Designing a minibinder against a YgjP-like protein

The target was the YgjP-like metallopeptidase domain-containing protein from Thauera phenylacetica.

Target sequence: MRVVPARAARWRGAADGGEELLLPAGVDPQRVLVRALRARALAWYRGRVEEYCHRLGVAVPPVSLSSAATRWGSCSTRSGIRLHWRLIHLEPALIDYVVAHEVAHLAEMNHSPRFWGVVERLYPDWRAARAALRCAAATLPVIATAASDRGRFAGED

Starting binder sequence: QRRRESSIRLRREGDSIIARIRFADGREFTYRMPLEIGDPFFDAMKAAARASGGSASPAELIREAERRNERAPPQ

Computed backbone of the complex, before any changes:
Amino acid sequence: MRVVPARAARWRGAADGGEELLLPAGVDPQRVLVRALRARALAWYRGRVEEYCHRLGVAVPPVSLSSAATRWGSCSTRSGIRLHWRLIHLEPALIDYVVAHEVAHLAEMNHSPRFWGVVERLYPDWRAARAALRCAAATLPVIATAASDRGRFAGED
Amino acid sequence: QRRRESSIRLRREGDSIIARIRFADGREFTYRMPLEIGDPFFDAMKAAARASGGSASPAELIREAERRNERAPPQ
Repeated sequence: MRVVPARAARWRGAADGGEELLLPAGVDPQRVLVRALRARALAWYRGRVEEYCHRLGVAVPPVSLSSAATRWGSCSTRSGIRLHWRLIHLEPALIDYVVAHEVAHLAEMNHSPRFWGVVERLYPDWRAARAALRCAAATLPVIATAASDRGRFAGED
Repeated sequence: QRRRESSIRLRREGDSIIARIRFADGREFTYRMPLEIGDPFFDAMKAAARASGGSASPAELIREAERRNERAPPQ
């Protein structure tokens, strides 16, 4: 015999033309949204990593999420590319810059002139994107509380 | 007696999806996400709710939306 929940999640129209998901007592709406966004972010990031790996001519590595307060992404030969799930809040072009940056590490691990040459090949306007990313990091509430990291990558600056 | 429901309101605004959370205690918080990313999330949540006929628990609804989002190809 299956116990039916006392109340279920419900959709309804909102006065402003949007839609509203009503959640029963005891449900944390932020956890609901974050769980769904993490799954969506991972699928999105995998697609973008595949695209940039194809352009670079390298094998597609494993991709996973990070929630580290100190950086947007990282790349290692053992674990592949990790990308912060909160990148999902940024413009797609800035997400692409972070992806291109980490994909470039598949060819050049150090932030050498060669590395930046790869970045420029993958993302020609990278200097503007890097500046915009640093500004965006400063305005995001959760990431802005990490005083030592404002949109940095592993080993950058 | 106070209502203890909370909500997530979603609407399209330009190139963004705006998600407004209303907590049970009345606090509000707003997330913004790109339309390309947020639209599939919105559609997945609606599809999951429709498939359940309104009987799904919140946990089951989340799992189904996660599953649908994991299958959606990126642009």

All structures and binding outcomes here were computational estimates, and none was measured.

Trial 1. The swaps E36S, F42Q, R63W and Q75E, the model said, greatly weakened the interface relative to the starting binder, which remained the template (the best design so far). Binder E36 had rested against target P92, and binder F42 against target W11 and E19. Binder R63 had no steady partner, and Q75 only grazed target R48. The variant could not be placed reliably on the target. Losing the aromatic ring at position 42 was a plausible cause, but this trial could not separate the swaps.

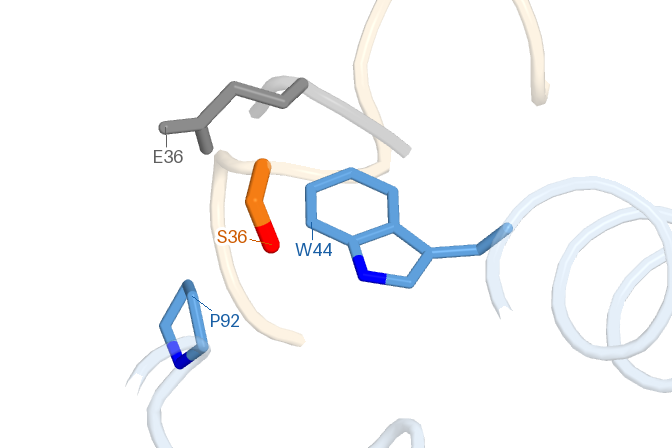
E36S near target W44 and P92, with the old side chain in gray, the new one in orange and target residues in blue. Each close-up shows one of several predicted models, with close polar atoms joined by dashes; the description keeps to bonds found in a majority of the models.

Trial 2. Upon F41R, the complex was predicted to form far less readily. F41, in the binder's first helix, had lain against target L33 and A36, a nonpolar patch on a helix. With arginine there, no dependable binding arrangement emerged. A charged group is costly to bury without a partner, and this patch probably offered none.

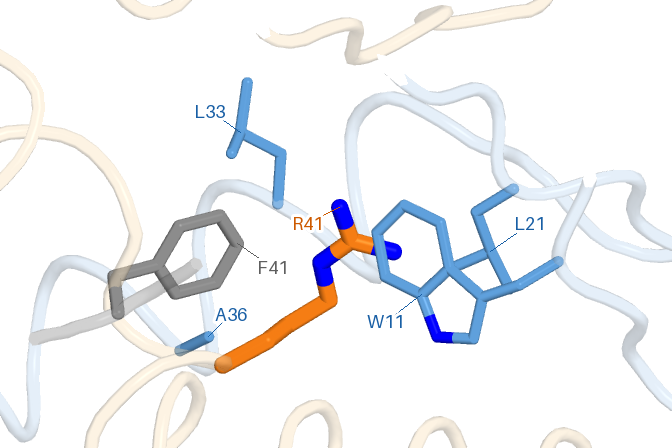
F41R overlaid on the template's pose, with target W11, L21, L33 and A36.

Trial 3. When I8H was applied, contact with the target was expected to weaken sharply. I8, in the binder's first strand, had hydrogen-bonded backbone to backbone with target L21 while nestling among target L23, P29, V32 and L33. The histidine variant found no convincing fit, suggesting that a polar ring suited this hydrophobic pocket poorly.

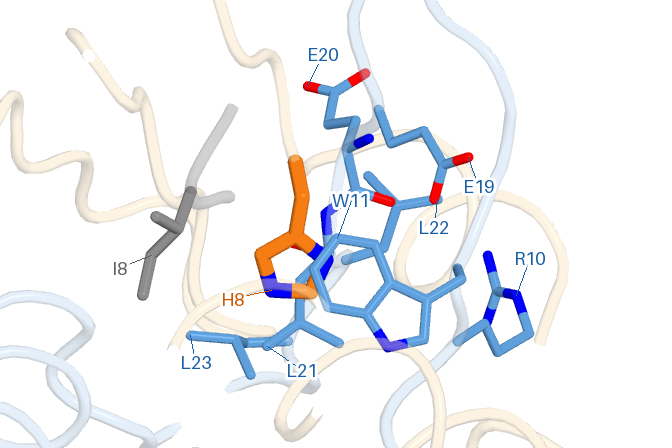
I8H overlaid on the template's pose, beside the target stretch from E19 to L23.

Trial 4. For the variant with I8F, E36S, E66Q and P74V, predicted affinity held about steady, and the template was unchanged. Binder F8 kept the backbone bond and all of isoleucine's neighbors, and also leaned on target L21. Binder S36 only brushed the target, Q66 stayed against target A39 but lost the salt bridge to target R35, and V74 gave up proline's contacts with target W44 and G47. Gains may have offset losses, but the contrast with histidine suggested that position 8 could accept a ring if it was nonpolar.

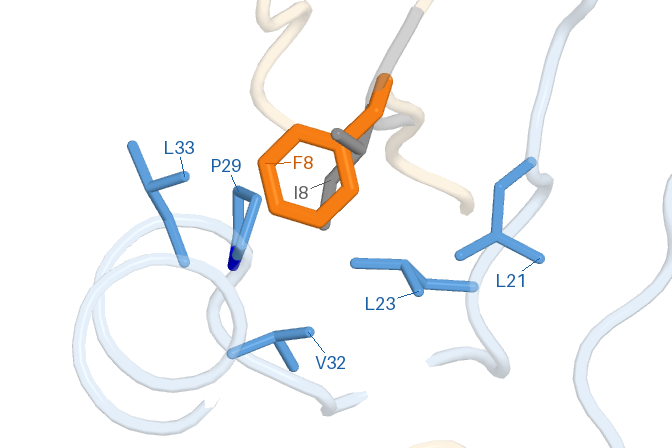
I8F among target L21, L23, P29, V32 and L33.

Trial 5. The F42Q variant was predicted to bind far less avidly than the template. The binder's phenylalanine had lain against target W11 and E19, whereas glutamine left the binder's placement uncertain. A polar amide was probably a poor substitute for a broad ring beside tryptophan. This swap alone was therefore enough to produce a setback like that of trial 1.

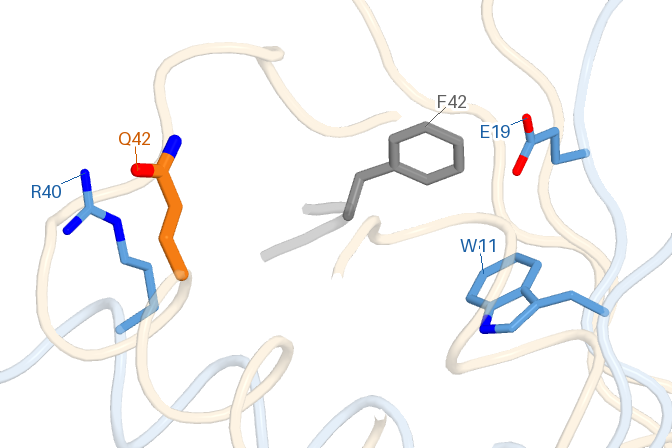
F42Q overlaid on the template's pose, with target W11, E19 and R40.

Trial 6. Following P34I, the binder was modelled as binding much more weakly. P34, in its third strand and just ahead of its first helix, had sat against target H89 and P92. No reliable complex was obtained with isoleucine. Both residues are nonpolar, so the loss may have reflected proline's compact shape or its restraint of the backbone.

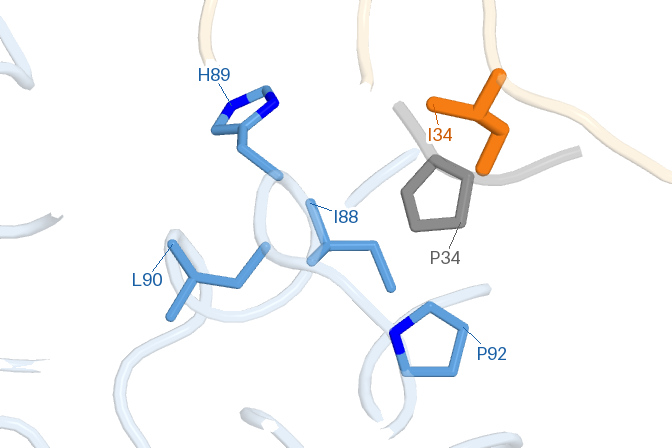
P34I overlaid on the template's pose, with target I88, H89, L90 and P92.

Trial 7. According to the model, F42V weakened the interface severely. The binder still docked, but V42 only skimmed target W11 and no longer reached target E19. Elsewhere, binder I62 lost target V32 and R35, and binder I21 lost target Q30, although binder M45 gained target A36. Taken with F42Q, this suggested that position 42 needed bulk or aromatic character, which a small hydrophobic residue could not supply.

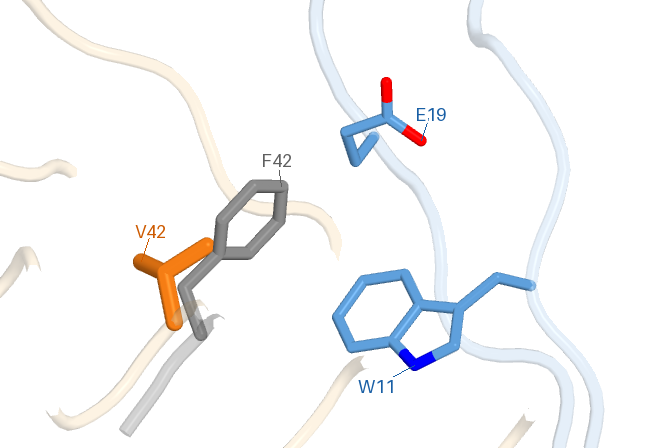
F42V beside target W11 and E19.

Trial 8. Upon K46R, the complex was computed to form more readily, and this variant became the template. In the binder's first helix, arginine did what lysine had done, lying against target W11 and E19 and forming a salt bridge with the latter. Its flat guanidinium group may have better suited a tryptophan next to a carboxylate. Other contacts shifted too: binder R9 traded its salt bridge with target D16 for one with target E20, binder R11 lost its bridge to D16, and binder F42 reached target L33. The contacts alone did not establish the cause.

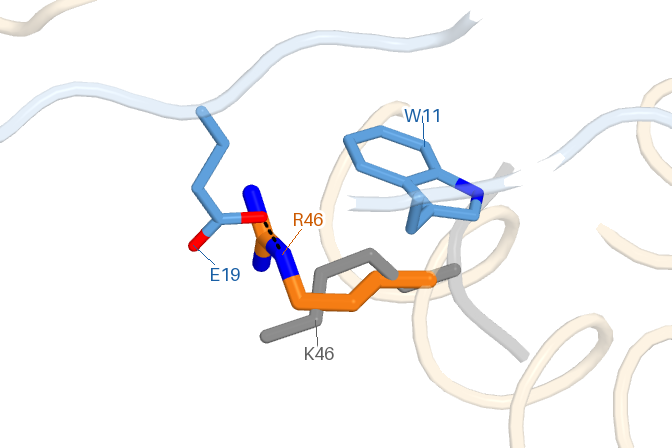
K46R beside target W11 and E19.

Trial 9. When L10I, A19M, I37S and F41W were applied, contact with the target was expected to weaken greatly. Binder L10 had touched target W11 and paired with the backbone of target E19, while binder A19 met target L33. Binder I37 had fitted among target R40, W44, I88 and P92, and binder F41 against target A36 and R40. The variant had no trustworthy placement. Serine may have left a hollow while methionine and tryptophan crowded their sites, but no swap was isolated.

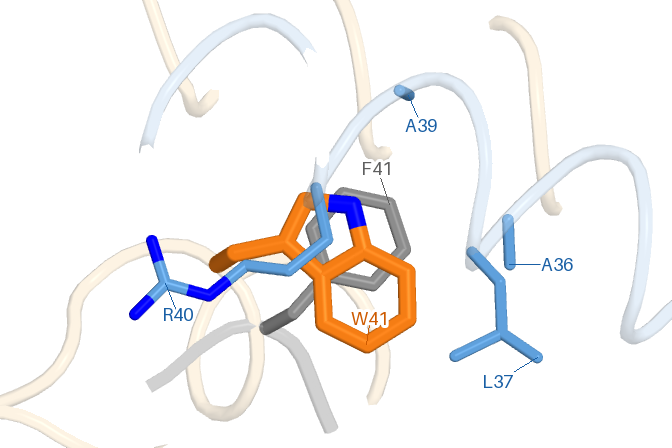
F41W with target A36, L37, A39 and R40.

Trial 10. For the variant with R3V, P34V, F41Y and R46L, computed affinity declined steeply. Binder R3 had made no lasting contact, but P34 had met target H89 and P92, F41 had met target A36 and R40, and R46 had paired with target E19. The model settled on no clear complex. Leucine could not form the salt bridge, and valine resembled the isoleucine of trial 6, so either might have contributed, as might tyrosine's added hydroxyl.

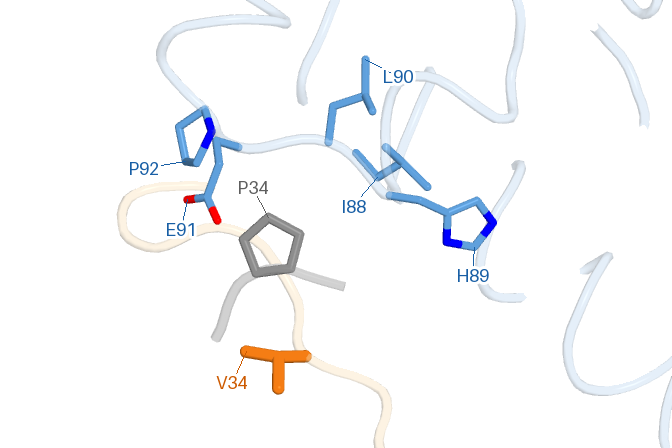
P34V overlaid on the template's pose, beside the target stretch from I88 to P92.

Trial 11. The I37D variant was predicted to bind far less avidly than the template. I37, in the binder's first helix, had hydrogen-bonded through its backbone to target R40 and tucked its side chain among target R40, W44, I88 and P92. Aspartate yielded no credible docking. Despite the nearby arginine, this largely hydrophobic site probably penalized a short, charged side chain.

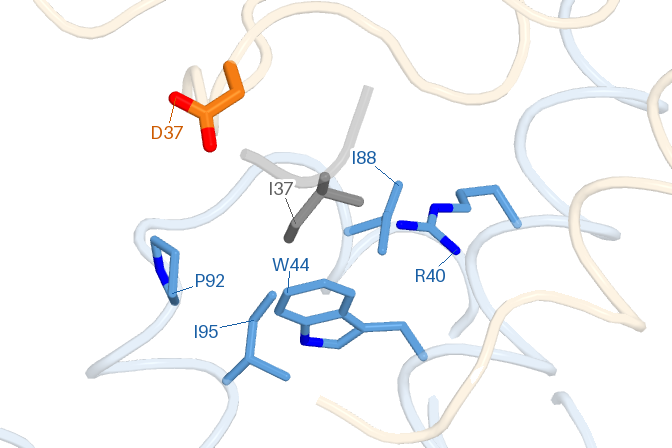
I37D overlaid on the template's pose, with target R40, W44, I88, P92 and I95.

Trial 12. Following I21T, E36K, S55K and N69L, the binder was predicted to bind more strongly, and all of these swaps joined K46R in the template. Binder T21, in the second strand, kept isoleucine's contacts with target P29, Q30 and L33. Binder K36 added target P92 to the existing contact with target W44, while K55, like the serine before it, only grazed target A8. Binder L69, in the second helix, settled against target R40, which asparagine had scarcely reached. Binder F23 also gained target D28, and binder F29 and Y31 gained target Q30. A closer fit of the binder's sheet may have helped, but no single swap could take the credit.

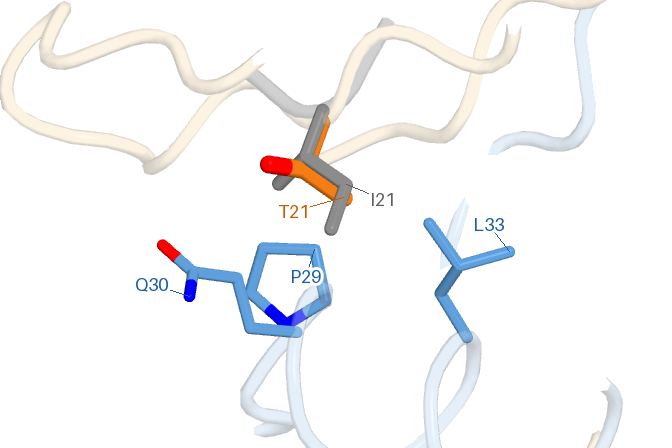
I21T with target P29, Q30 and L33.

Trial 13. M45F, the model said, weakened the interface greatly. M45, in the binder's first helix, had made only glancing contact with target W11, L21 and A36. Phenylalanine pressed against target W11 and L21, but binder Y31 lost target H89 and binder P58 lost target P24. The rigid ring may have improved its own contacts while levering other parts of the binder out of place.

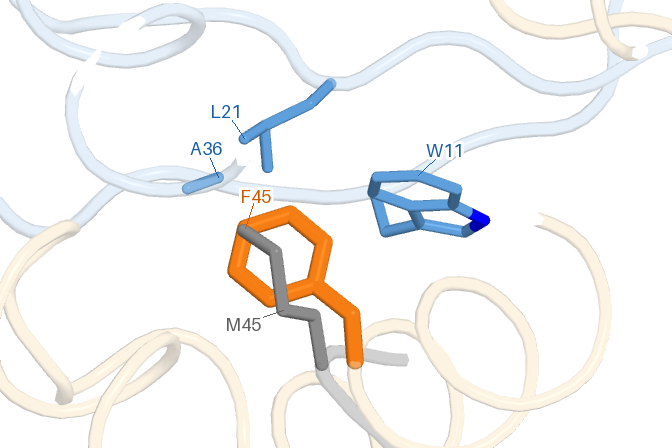
M45F with target W11, L21 and A36.

Trial 14. Upon S7R, L10K, F29Y and A59W, the complex was expected to form far less readily. Binder S7 had hydrogen-bonded to target E20 and touched target L22, and binder L10 had lain beside target W11. Binder F29 had met target Q30, while A59 hardly reached target R35. The variant's position was unresolved. Long, charged side chains in the first strand may have disturbed its pairing with the target, though the other swaps could not be excluded.

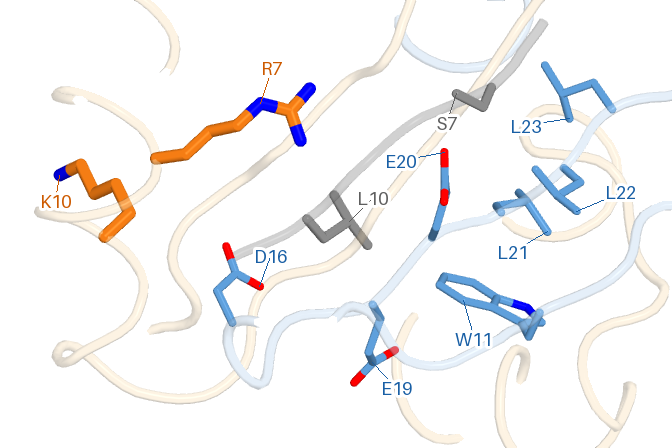
S7R and L10K overlaid on the template's pose, with target W11, D16 and E19 to L23.

Trial 15. When R9K, P34L, R46A and E66M were applied, modelled contact with the target weakened sharply. Binder K9 touched target A14 and E20 but lacked arginine's salt bridge to E20. Binder A46 kept target W11 but lost target E19 entirely. Binder L34 moved from target P92 to E91, and binder M66 stayed against target A39. The missing salt bridges and the replaced proline were both plausible causes, and their effects could not be separated.

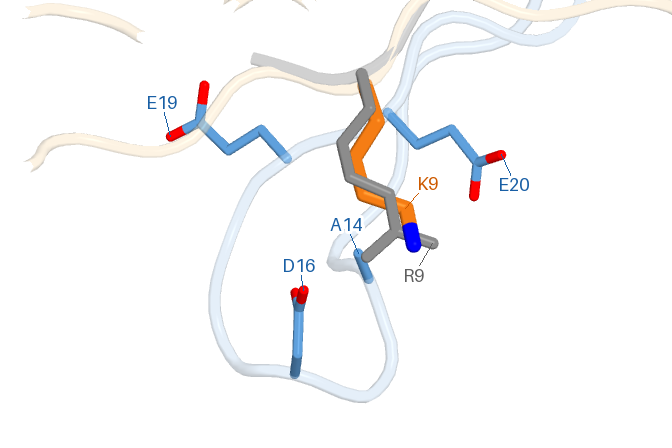
R9K with target A14, D16, E19 and E20.

Trial 16. For the variant with S6L, L10N, T21Q and I37E, predicted affinity fell heavily. Binder S6 had hydrogen-bonded to the backbones of target L23 and V27, L10 had adjoined target W11, and T21 had rested on target P29, Q30 and L33. Binder I37 had occupied the site formed by target R40, W44 and I88. No reliable bound structure emerged. An acid at position 37 echoed trial 11 and may have been sufficient, but it was not tested alone here.

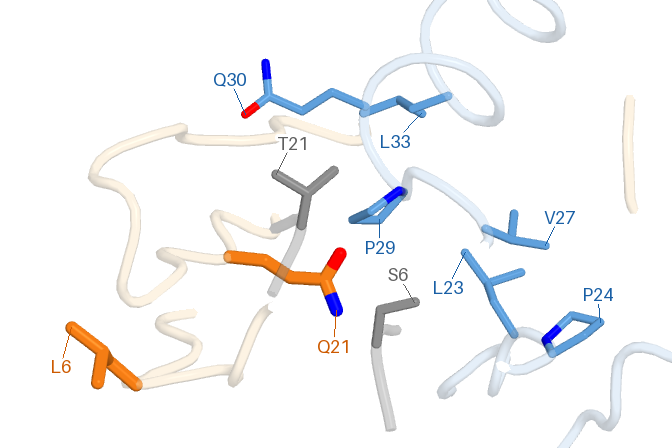
S6L and T21Q overlaid on the template's pose, with target L23, V27, P29, Q30 and L33.

The best design overall was that of trial 12, carrying I21T, E36K, K46R, S55K and N69L. It was predicted to bind far better than the starting binder, with a confidently modelled interface.

Final binder sequence: QRRRESSIRLRREGDSIIARTRFADGREFTYRMPLKIGDPFFDAMRAAARASGGKASPAELIREAERRLERAPPQ

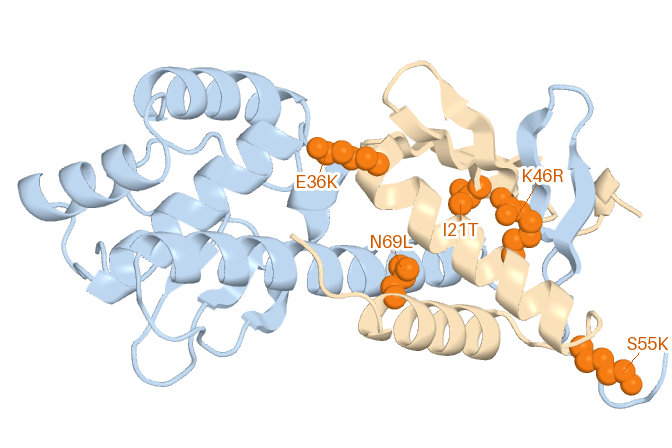
The whole final complex, with the target in pale blue, the binder in pale orange and side chains that differ from the start as orange spheres.

For this target, the predictions favored a binder whose residues 6, 8 and 10 paired through their backbones with target L23, L21 and E19. Binder position 8 called for a hydrophobic side chain: isoleucine served, and phenylalanine was tolerated alongside other swaps. Arginine was preferred to lysine at binder position 46, beside target W11 and E19, and binder R9 supplied a neighboring salt bridge to target E20.

The predictions also favored well-fitted nonpolar side chains across the rest of the interface. These were binder P34 against target P92, binder I37 among target R40, W44 and I88, and binder F41 over target A36. Binder position 42 favored phenylalanine over glutamine or valine, with the ring starting beside target W11 and ending against target L33. Binder T21, K36, K55 and L69 were supported only as a set.

The predictions disfavored histidine at binder position 8, aspartate at 37 and arginine at 41, all of which brought polarity to largely nonpolar sites. They also argued against replacing the proline at 34, shrinking the side chain at 42 or introducing phenylalanine at 45, where closer local contact came with much weaker predicted binding.